# Substitutions in a helical minibinder against a bacterial ferredoxin

## The target and the starting design

The target is a bacterial ferredoxin, one of a family of small iron-sulfur proteins that carry electrons. The sequence used here may be a single domain of it.

Target sequence: MPKLRIKVDRDLCIGAASCVTVAPIYFALNSDNKAYPKEPGLPDEPTVHERVIEVSDSEKEAILLAAQSCPTLAIFIHDEETGEQIFPSV

The binder is a 90-residue helical minibinder. Its four helices are numbered from the N-terminus.

Starting design: SIMKKFLNFLLRERRRYKRGLFKNSFEAEIEILKKLAELVGDGKEEVEELEKELENVKSDEDRKKFQKKLNKIKKKLVDKFQAKKAKENS

In silico complex, binder last:
Amino acid sequence: MPKLRIKVDRDLCIGAASCVTVAPIYFALNSDNKAYPKEPGLPDEPTVHERVIEVSDSEKEAILLAAQSCPTLAIFIHDEETGEQIFPSV
Amino acid sequence: SIMKKFLNFLLRERRRYKRGLFKNSFEAEIEILKKLAELVGDGKEEVEELEKELENVKSDEDRKKFQKKLNKIKKKLVDKFQAKKAKENS
């Protein structure tokens, strides 16, 4: 199963909620109007802006779609095991 | 589908934001709210009223109050979007 490192850049994020709308299981907005990554089934940690989660290929697709939808491209995704930047693609 | 329509809009919005076509981030957020209201068939008048109020936002205190009001409408529209998306799958 893919292991993703998901980071939301707080400086780039404007709180547009696109990622939350597209993938509400994996993203939420905190009280500062910034997106943060979630892990399903665990308590929310709104101050944590970078998280490693293990997901299926279909869940990875959903997370990538949410990142692509962000108007400021504030979401960065890496393969945790290889370190490869998956999004934005280089 | 409602998600496909929203995603197509978000790609256009991302290009506009990168080109600096918005005076501030509130304008970008409001355009997303307008699209959400259109897709869910509710809340158009609320968002239009919010848009008019943006013209009166001058101080840091005004910005904080405006952001709180915007966030309440945002949450409502996002929740309605999720409910409508769920109905499309039934």

The starting design has no reliably predicted placement on the ferredoxin, so no contact can be assigned to any of its side chains. Structures and outcomes alike are computed, not measured: a model generates each interface, and scoring that interface gives the predicted effect on binding. Each candidate below is compared with the best design so far, which at first is the starting design.

## M3→Y

The first candidate carries one substitution near the start of helix 1, exchanging a flexible, apolar methionine for a larger aromatic tyrosine with a hydroxyl group. It ranks lower than the starting design, which stays the reference. Neither version settles into a dependable predicted position on the target, so there are no contacts to compare, and the cause of the drop stays open.

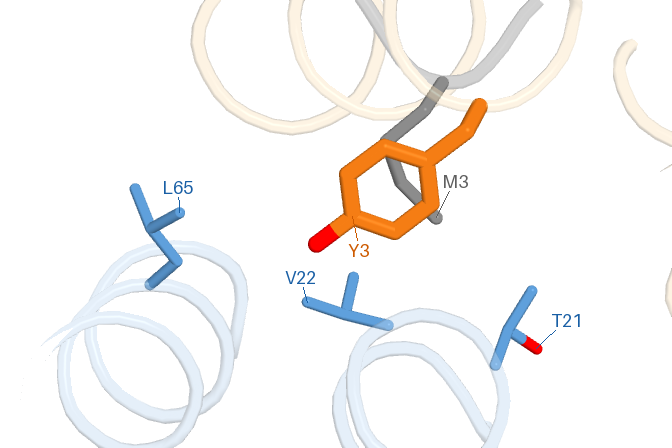
M3→Y in helix 1, with the old side chain in gray, the new one in orange and target residues T21, V22 and L65 in blue. Throughout, dashed lines are the polar contacts of just the one model drawn; the discussion ignores those that don't recur across predictions.

## Q67→N

This substitution lies in helix 4 and shortens the side chain by one carbon while keeping its amide. The candidate is less likely to bind, by the model, and is not carried forward. Again, neither side chain has a trustworthy modelled location at the interface. Asparagine reaches less far than glutamine, which may matter, but no contacts are available to support that.

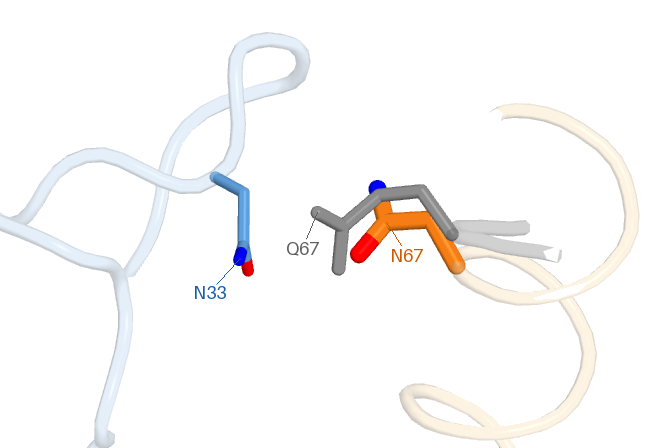
Q67→N in helix 4, shown with target residue N33.

## K18→R

At the end of helix 1, one positively charged residue replaces another. The candidate scores above the starting design and becomes the best design so far, so R18 is carried forward. The complex now has a confident predicted arrangement, in which the binder's R18 lies against the target's L73, a loop residue. Lysine and arginine share a charge, so the gain may come from arginine's broader, flatter end group, which offers more surface to an apolar neighbor.

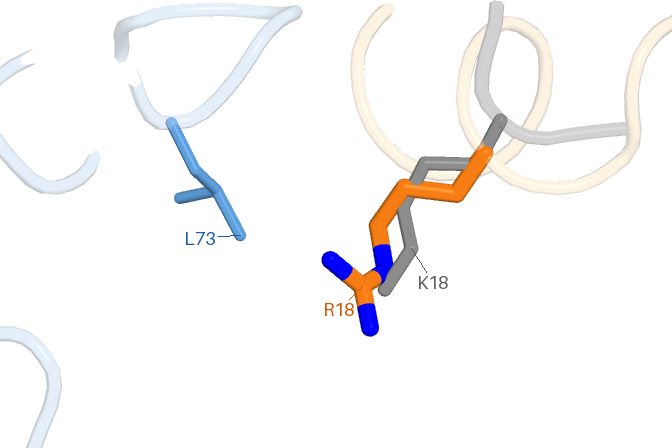
K18→R in helix 1, shown with target residue L73.

## F6→E, E13→D and I32→L

Three substitutions come together: two in helix 1 (F6→E and E13→D) and one in helix 2 (I32→L). The candidate is predicted to be strongly harmful and is dropped. In the best design so far, F6 packs against the target's T21, I32 against its A16, and E13 makes slight contact with its P71. With all three changed, the confident placement is gone. Putting a charge where an aromatic ring had packed is a likely contributor, though the trio cannot be separated.

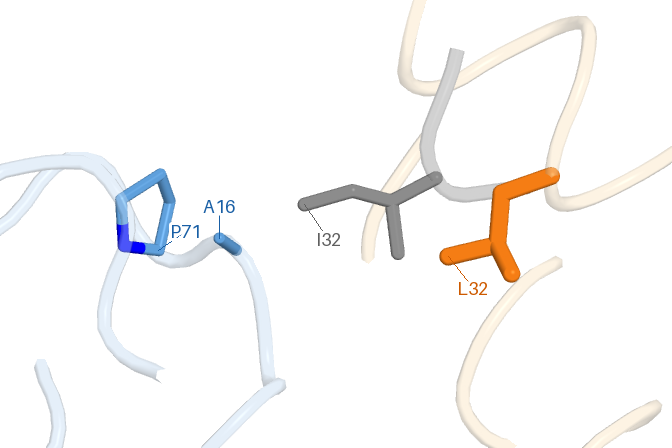
I32→L in helix 2, laid onto the earlier design's pose, with target residues A16 and P71.

## E29→K

This single substitution in helix 2 reverses a charge. It ranks far below the best design so far, which is kept. E29 had made only light contact with the target's I14, G15, A16 and N33, yet the lysine version has no reliable pose at all. The result suggests that the negative charge matters here more than the modest contacts imply.

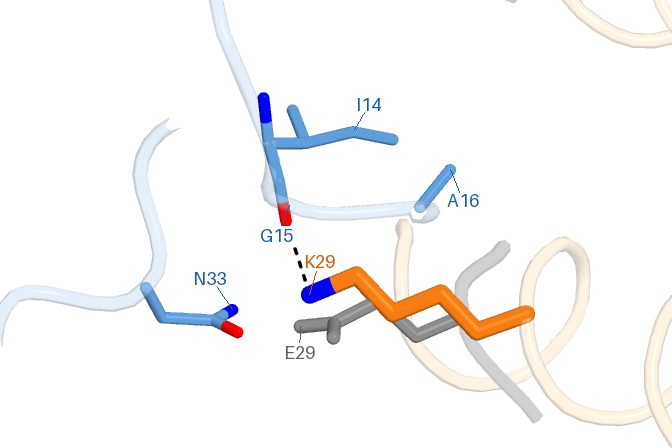
E29→K in helix 2, shown with target residues I14, G15, A16 and N33.

## E29→M

The same helix 2 position now receives methionine, which is similar in length to glutamate but uncharged and apolar. This candidate, too, is predicted to impair binding severely, and E29 stays. The light contacts with the target's I14, G15, A16 and N33 are no longer confidently modelled. Since methionine brings no positive charge, losing the negative one appears to be enough to do the damage.

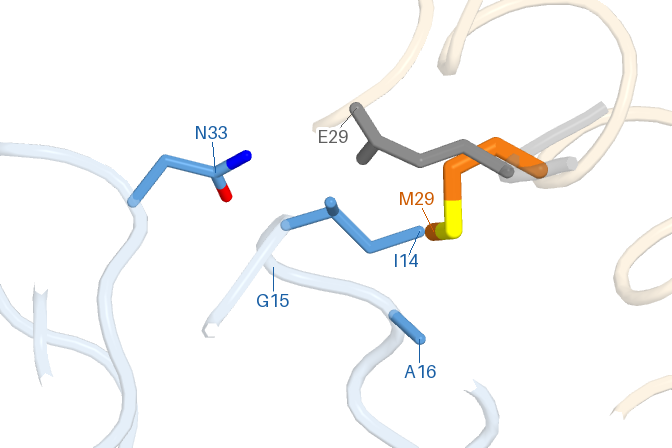
E29→M in helix 2, shown with target residues I14, G15, A16 and N33.

## L7→F, F81→W and Q82→L

One substitution in helix 1 is combined with two neighbors in helix 4. The candidate scores far below the best design so far and is set aside. Before the change, the binder's L7 packs on the target's V22 and F81 on its T21, while the Q82 side chain hydrogen-bonds to the backbone of T21 and packs on P24. None of this survives in a confident pose. Leucine cannot replace the hydrogen bond made by Q82, which may be part of the cost, but the three effects are not isolated.

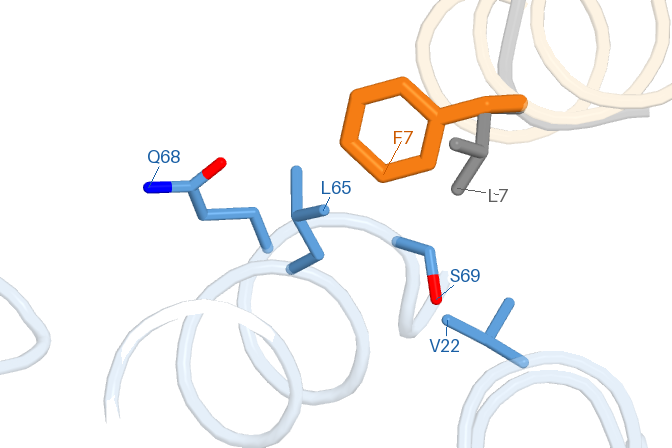
L7→F in helix 1, laid onto the earlier design's pose, with target residues V22, L65, Q68 and S69.

## V78→L

Here one aliphatic side chain in helix 4 is exchanged for another that is one carbon larger. It is predicted to be markedly harmful, and V78 remains. The valine only grazes the target's A17 and T21, but with leucine the predicted placement becomes unreliable. Leucine branches farther from the backbone than valine, so a difference in shape, rather than in polarity, is the probable reason.

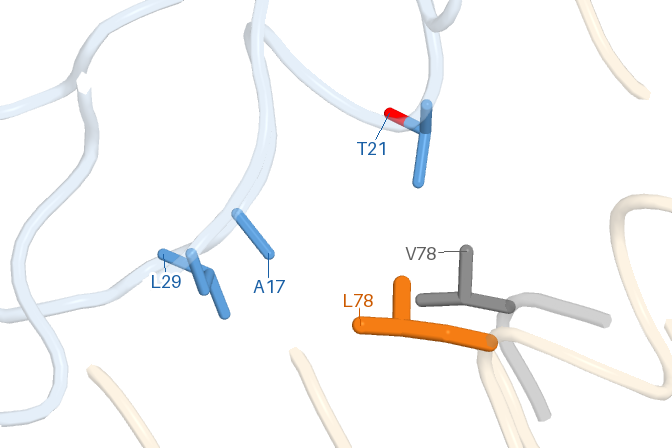
V78→L in helix 4, shown with target residues A17, T21 and L29.

## F6→K, Y17→R and Q67→I

Two aromatic residues of helix 1 become positively charged, and a glutamine of helix 4 becomes aliphatic. The candidate ranks far lower and is not kept. F6 had packed on the target's T21, Y17 on its P71 and T72, and Q67 on its N33; afterward, no contact is modelled with confidence. Losing two aromatic surfaces at once plausibly hurts, as might pairing an apolar isoleucine with a polar asparagine, but the individual shares are unknown.

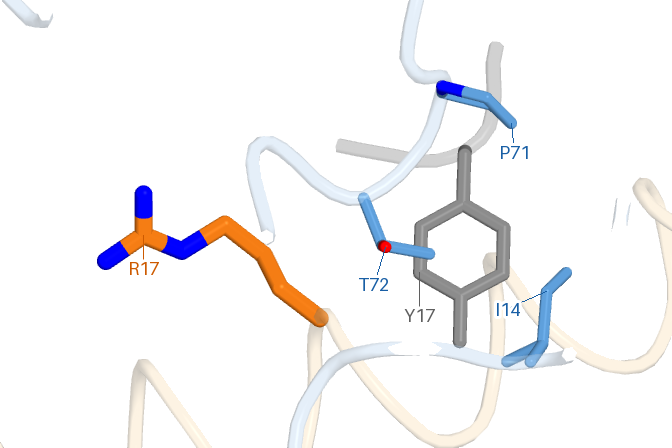
Y17→R in helix 1, laid onto the earlier design's pose, with target residues I14, P71 and T72.

## L10→M

This substitution in the middle of helix 1 swaps a branched apolar side chain for a longer, unbranched one. The candidate ranks far higher and becomes the best design so far, carrying both R18 and M10. L10 had packed on the target's S18 and S69; M10 keeps both and adds P71. Nearby, the binder's F6 gains packing on S18, while Y17 gives up P71 and gains I14. Methionine's extra reach and flexibility probably help it cover this mixed surface.

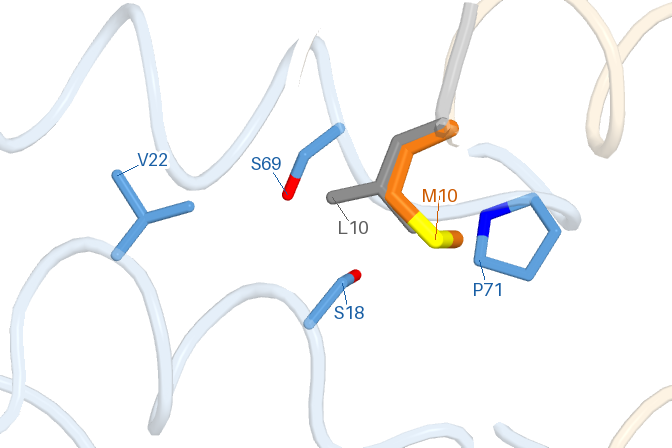
L10→M in helix 1, shown with target residues S18, V22, S69 and P71.

## R18→K, F81→A and K85→R

This candidate returns position 18 to lysine, trims an aromatic residue in helix 4 to alanine, and exchanges one positive residue for another at position 85, also in helix 4. It is far less likely to bind, by the model, and none of the three is kept. The pose remains interpretable. K18 has only a slight touch on the target's L73, and A81 loses the packing F81 had on T21. R85 gains a side-chain hydrogen bond to the backbone of V22, where K85 had made light contact. M3 also shifts from V22 to T21. The lost packing surface seems to outweigh the added hydrogen bond, although the substitutions were tested only together.

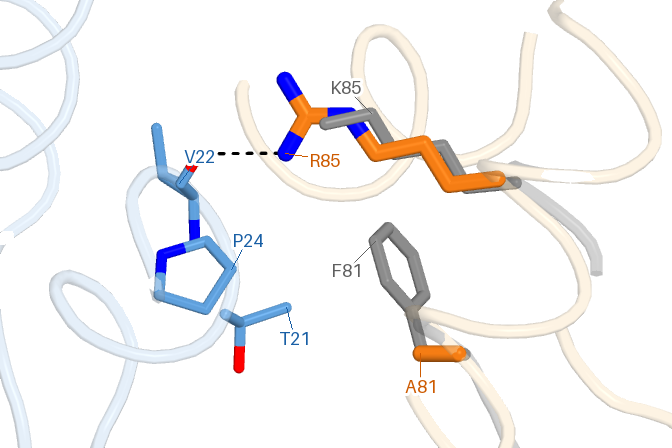
K85→R and F81→A in helix 4, shown with target residues T21, V22 and P24.

## S25→F, Q82→F and K85→I

A small polar residue in helix 2 and two polar or charged residues in helix 4 all become apolar. The candidate scores far below the best design so far, which is retained. S25 had packed on the target's I14, K85 had lightly touched V22, and Q82 had joined its hydrogen bond to the T21 backbone with packing on P24. No dependable pose remains. Phenylalanine cannot make the hydrogen bond of Q82, one likely loss among several possible ones.

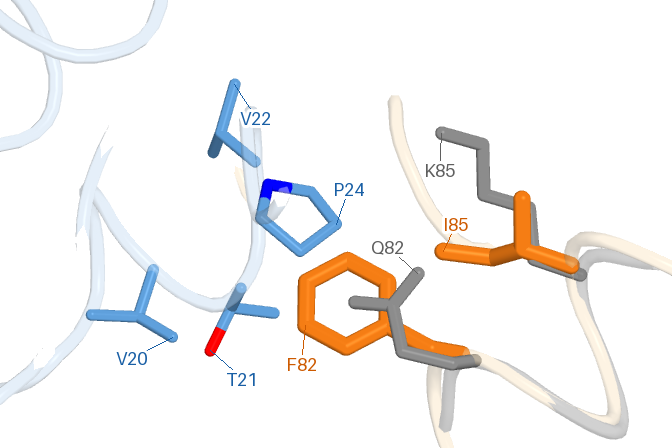
Q82→F and K85→I in helix 4, laid onto the earlier design's pose, with target residues V20, T21, V22 and P24.

## M10→R, Q67→R and F81→P

Methionine in helix 1 and glutamine in helix 4 both become arginine, and F81, also in helix 4, becomes proline. The combination is predicted to be severely harmful and is rejected. It replaces M10, which packs on the target's S18, S69 and P71; Q67, which hydrogen-bonds to and packs on N33; and F81, which packs on T21. All these contacts lose their confident placement. Proline generally disfavors the interior of a helix, so it is one suspect, alongside the two added charges.

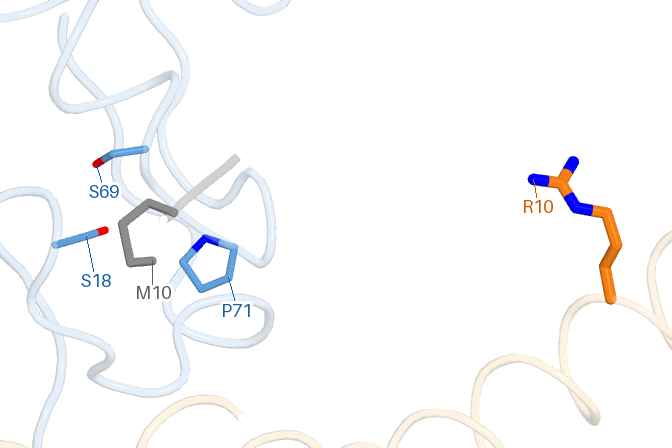
M10→R in helix 1, laid onto the earlier design's pose, with target residues S18, S69 and P71.

## L7→F

In helix 1, an aliphatic side chain is replaced by an aromatic one, this time alone. The model rates the substitution as essentially neutral, and L7 is retained. L7 packs on the target's V22, whereas F7 turns to L65, Q68 and S69. One set of contacts apparently makes up for the other, as both side chains are apolar and sizable. On this background, then, phenylalanine at position 7 is not damaging in itself.

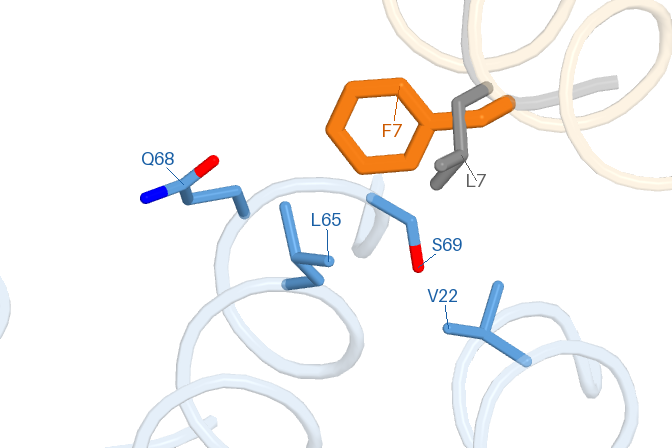
L7→F in helix 1, shown with target residues V22, L65, Q68 and S69.

## L7→V, E29→D and N71→G

Three side chains shrink together, one each in helices 1, 2 and 4. The candidate ranks far lower, and all three original residues stay. L7 had packed on the target's V22, E29 had lightly touched I14, G15 and N33, and N71 had brushed N33. The confident pose disappears. Reduced reach is a reasonable common explanation, and glycine may also loosen helix 4, but no single substitution can be blamed.

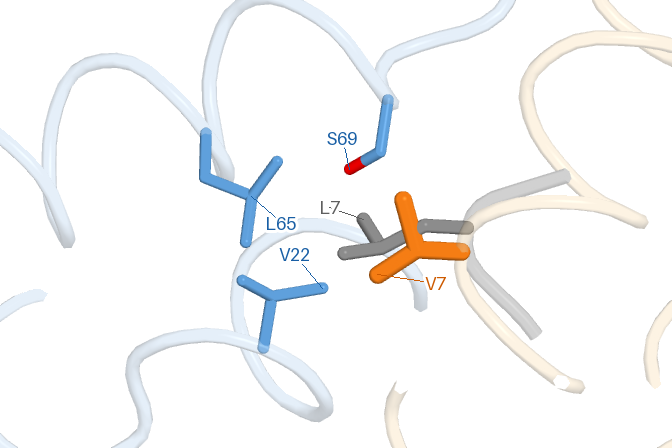
L7→V in helix 1, shown with target residues V22, L65 and S69.

## Y17→F, L36→A and K85→M

Tyrosine in helix 1 loses its hydroxyl, leucine in helix 2 is cut back to alanine, and lysine in helix 4 becomes uncharged methionine. The candidate is predicted to impair binding greatly and is discarded. F17 still packs on the target's I14 and T72, just as Y17 did. What disappears is the light contact of L36 with T21 and of K85 with V22. Such small losses do not readily account for so large a drop, and its source remains unclear.

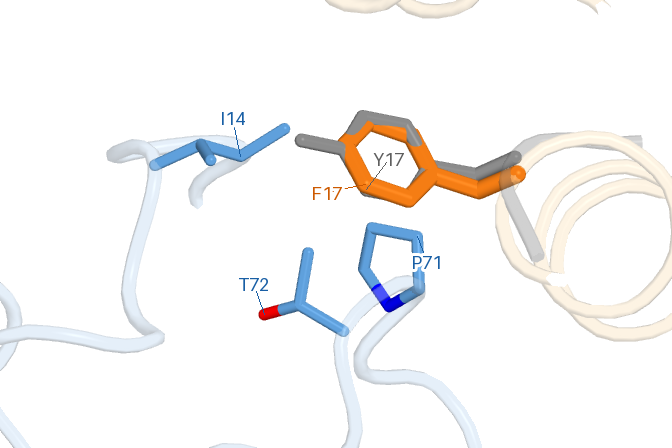
Y17→F in helix 1, shown with target residues I14, P71 and T72.

## E55→K, V78→I and Q82→H

A charge reversal in helix 3 is combined with two substitutions in helix 4. The candidate is predicted to improve binding and becomes the best design so far; K55, I78 and H82 join R18 and M10. Position 55 has no steady contact with the target before or after. Position 78 still makes only light contact, moving from V20 and T21 to A17 and T21. H82 keeps the side-chain hydrogen bond to the T21 backbone and the packing on P24, and adds packing on T21. Histidine can combine hydrogen bonding with a flat ring, which may explain part of the gain, but the trio was not separated.

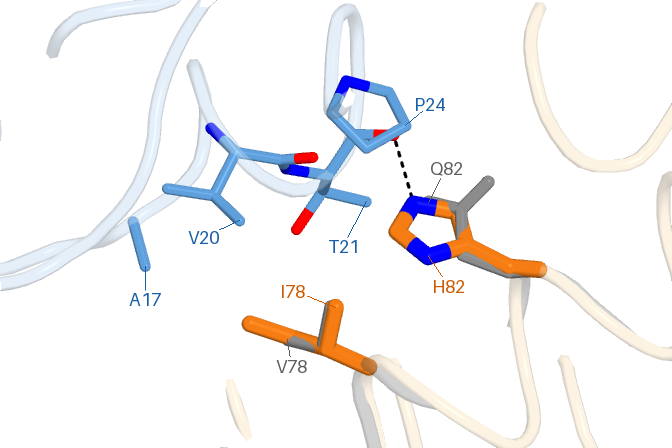
Q82→H and V78→I in helix 4, shown with target residues A17, V20, T21 and P24.

## F6→H

This single substitution in helix 1 replaces an apolar aromatic ring with a smaller, polar one. It is predicted to be harmless but no better, so F6 remains. F6 packs on the target's S18, T21 and V22; H6 keeps T21 and forms a hydrogen bond to S18. The polar contact probably offsets the packing that is lost.

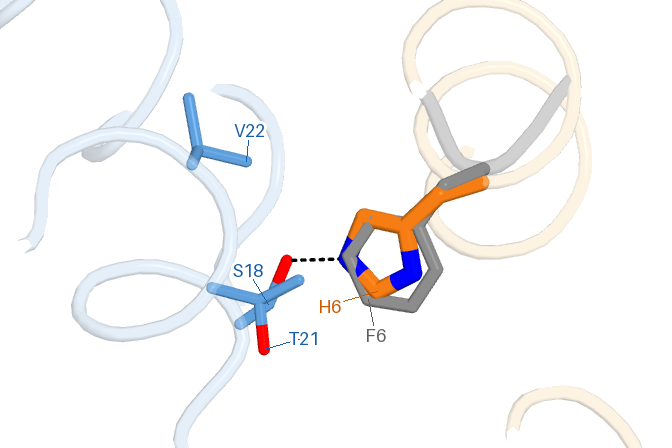
F6→H in helix 1, shown with target residues S18, T21 and V22.

## M10→E, A28→L and I32→E

Two apolar contact residues, one in helix 1 and one in helix 2, become glutamate, while a small residue in helix 2 is enlarged. The candidate falls far below the best design so far and is not adopted. M10 had packed on the target's S18, S69 and P71, I32 on its A16, and A28 had lightly touched I14. No confident contacts remain. Placing negative charges at two packing positions is the likeliest problem, though the bulkier L28 may contribute.

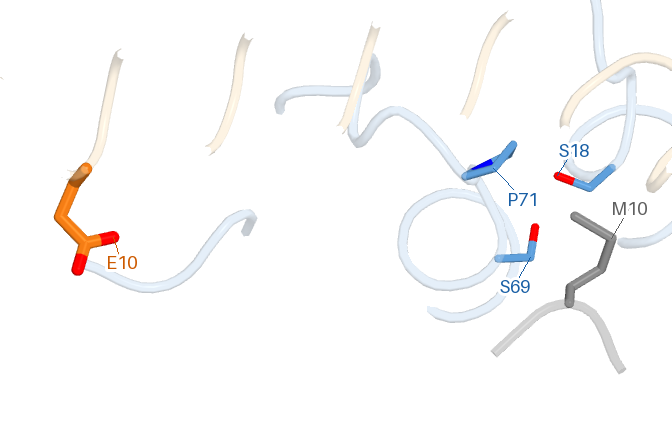
M10→E in helix 1, laid onto the earlier design's pose, with target residues S18, S69 and P71.

## The final design

The overall best is the candidate that introduced K55, I78 and H82. Relative to the starting design it carries K18→R, L10→M, E55→K, V78→I and Q82→H. It ranks far higher than the start and has a confident predicted interface.

Final design: SIMKKFLNFMLRERRRYRRGLFKNSFEAEIEILKKLAELVGDGKEEVEELEKELKNVKSDEDRKKFQKKLNKIKKKLIDKFHAKKAKENS

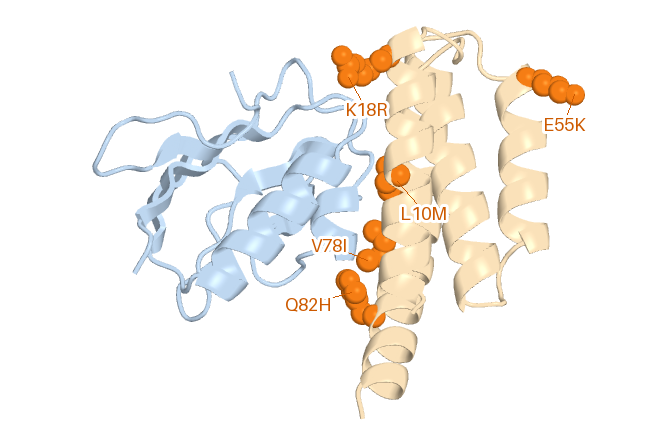
The whole final complex, with the target in pale blue, the binder in pale orange and the side chains that differ from the start as orange spheres.

## What this target wants from a binder

The predictions favor a binder that lays helices 1 and 4 across the ferredoxin's T21 region, with helix 2 supporting them near I14 and A16.

Helix 1 supplies mostly apolar packing through M3, F6, L7, M10 and Y17. Position 10 favors a long, flexible apolar side chain: methionine clearly outranks leucine, and both candidates with a charge there fail, albeit alongside other changes. Position 6 accepts phenylalanine or histidine, and position 7 leucine or phenylalanine. At position 18, arginine is favored over lysine. R14, never varied, hydrogen-bonds through its side chain to the target's Q68 backbone and packs on P71 and L73.

In helix 2, the predictions favor keeping glutamate at position 29, since lysine and methionine each prove very harmful alone. S25 and I32 pack on the target's I14 and A16; their replacements fail only within groups, so their own importance is less certain.

Helix 4 needs polar reach as well as packing. Q67, N71 and K74 all hydrogen-bond to the target's N33, and K74 also reaches the G15 backbone. Position 82 favors a side chain that can hydrogen-bond to the T21 backbone, as glutamine and histidine do; leucine and phenylalanine appear only in failed combinations. F81 supplies aromatic packing on T21, and every candidate that replaces it fares far worse, though never as a single change. At position 78, leucine is best avoided, while valine and isoleucine are both compatible with a confident pose.

Overall, the predictions advise against placing charges at the apolar packing positions, removing the negative charge at position 29, or giving up helix 4's hydrogen bonds for purely apolar bulk.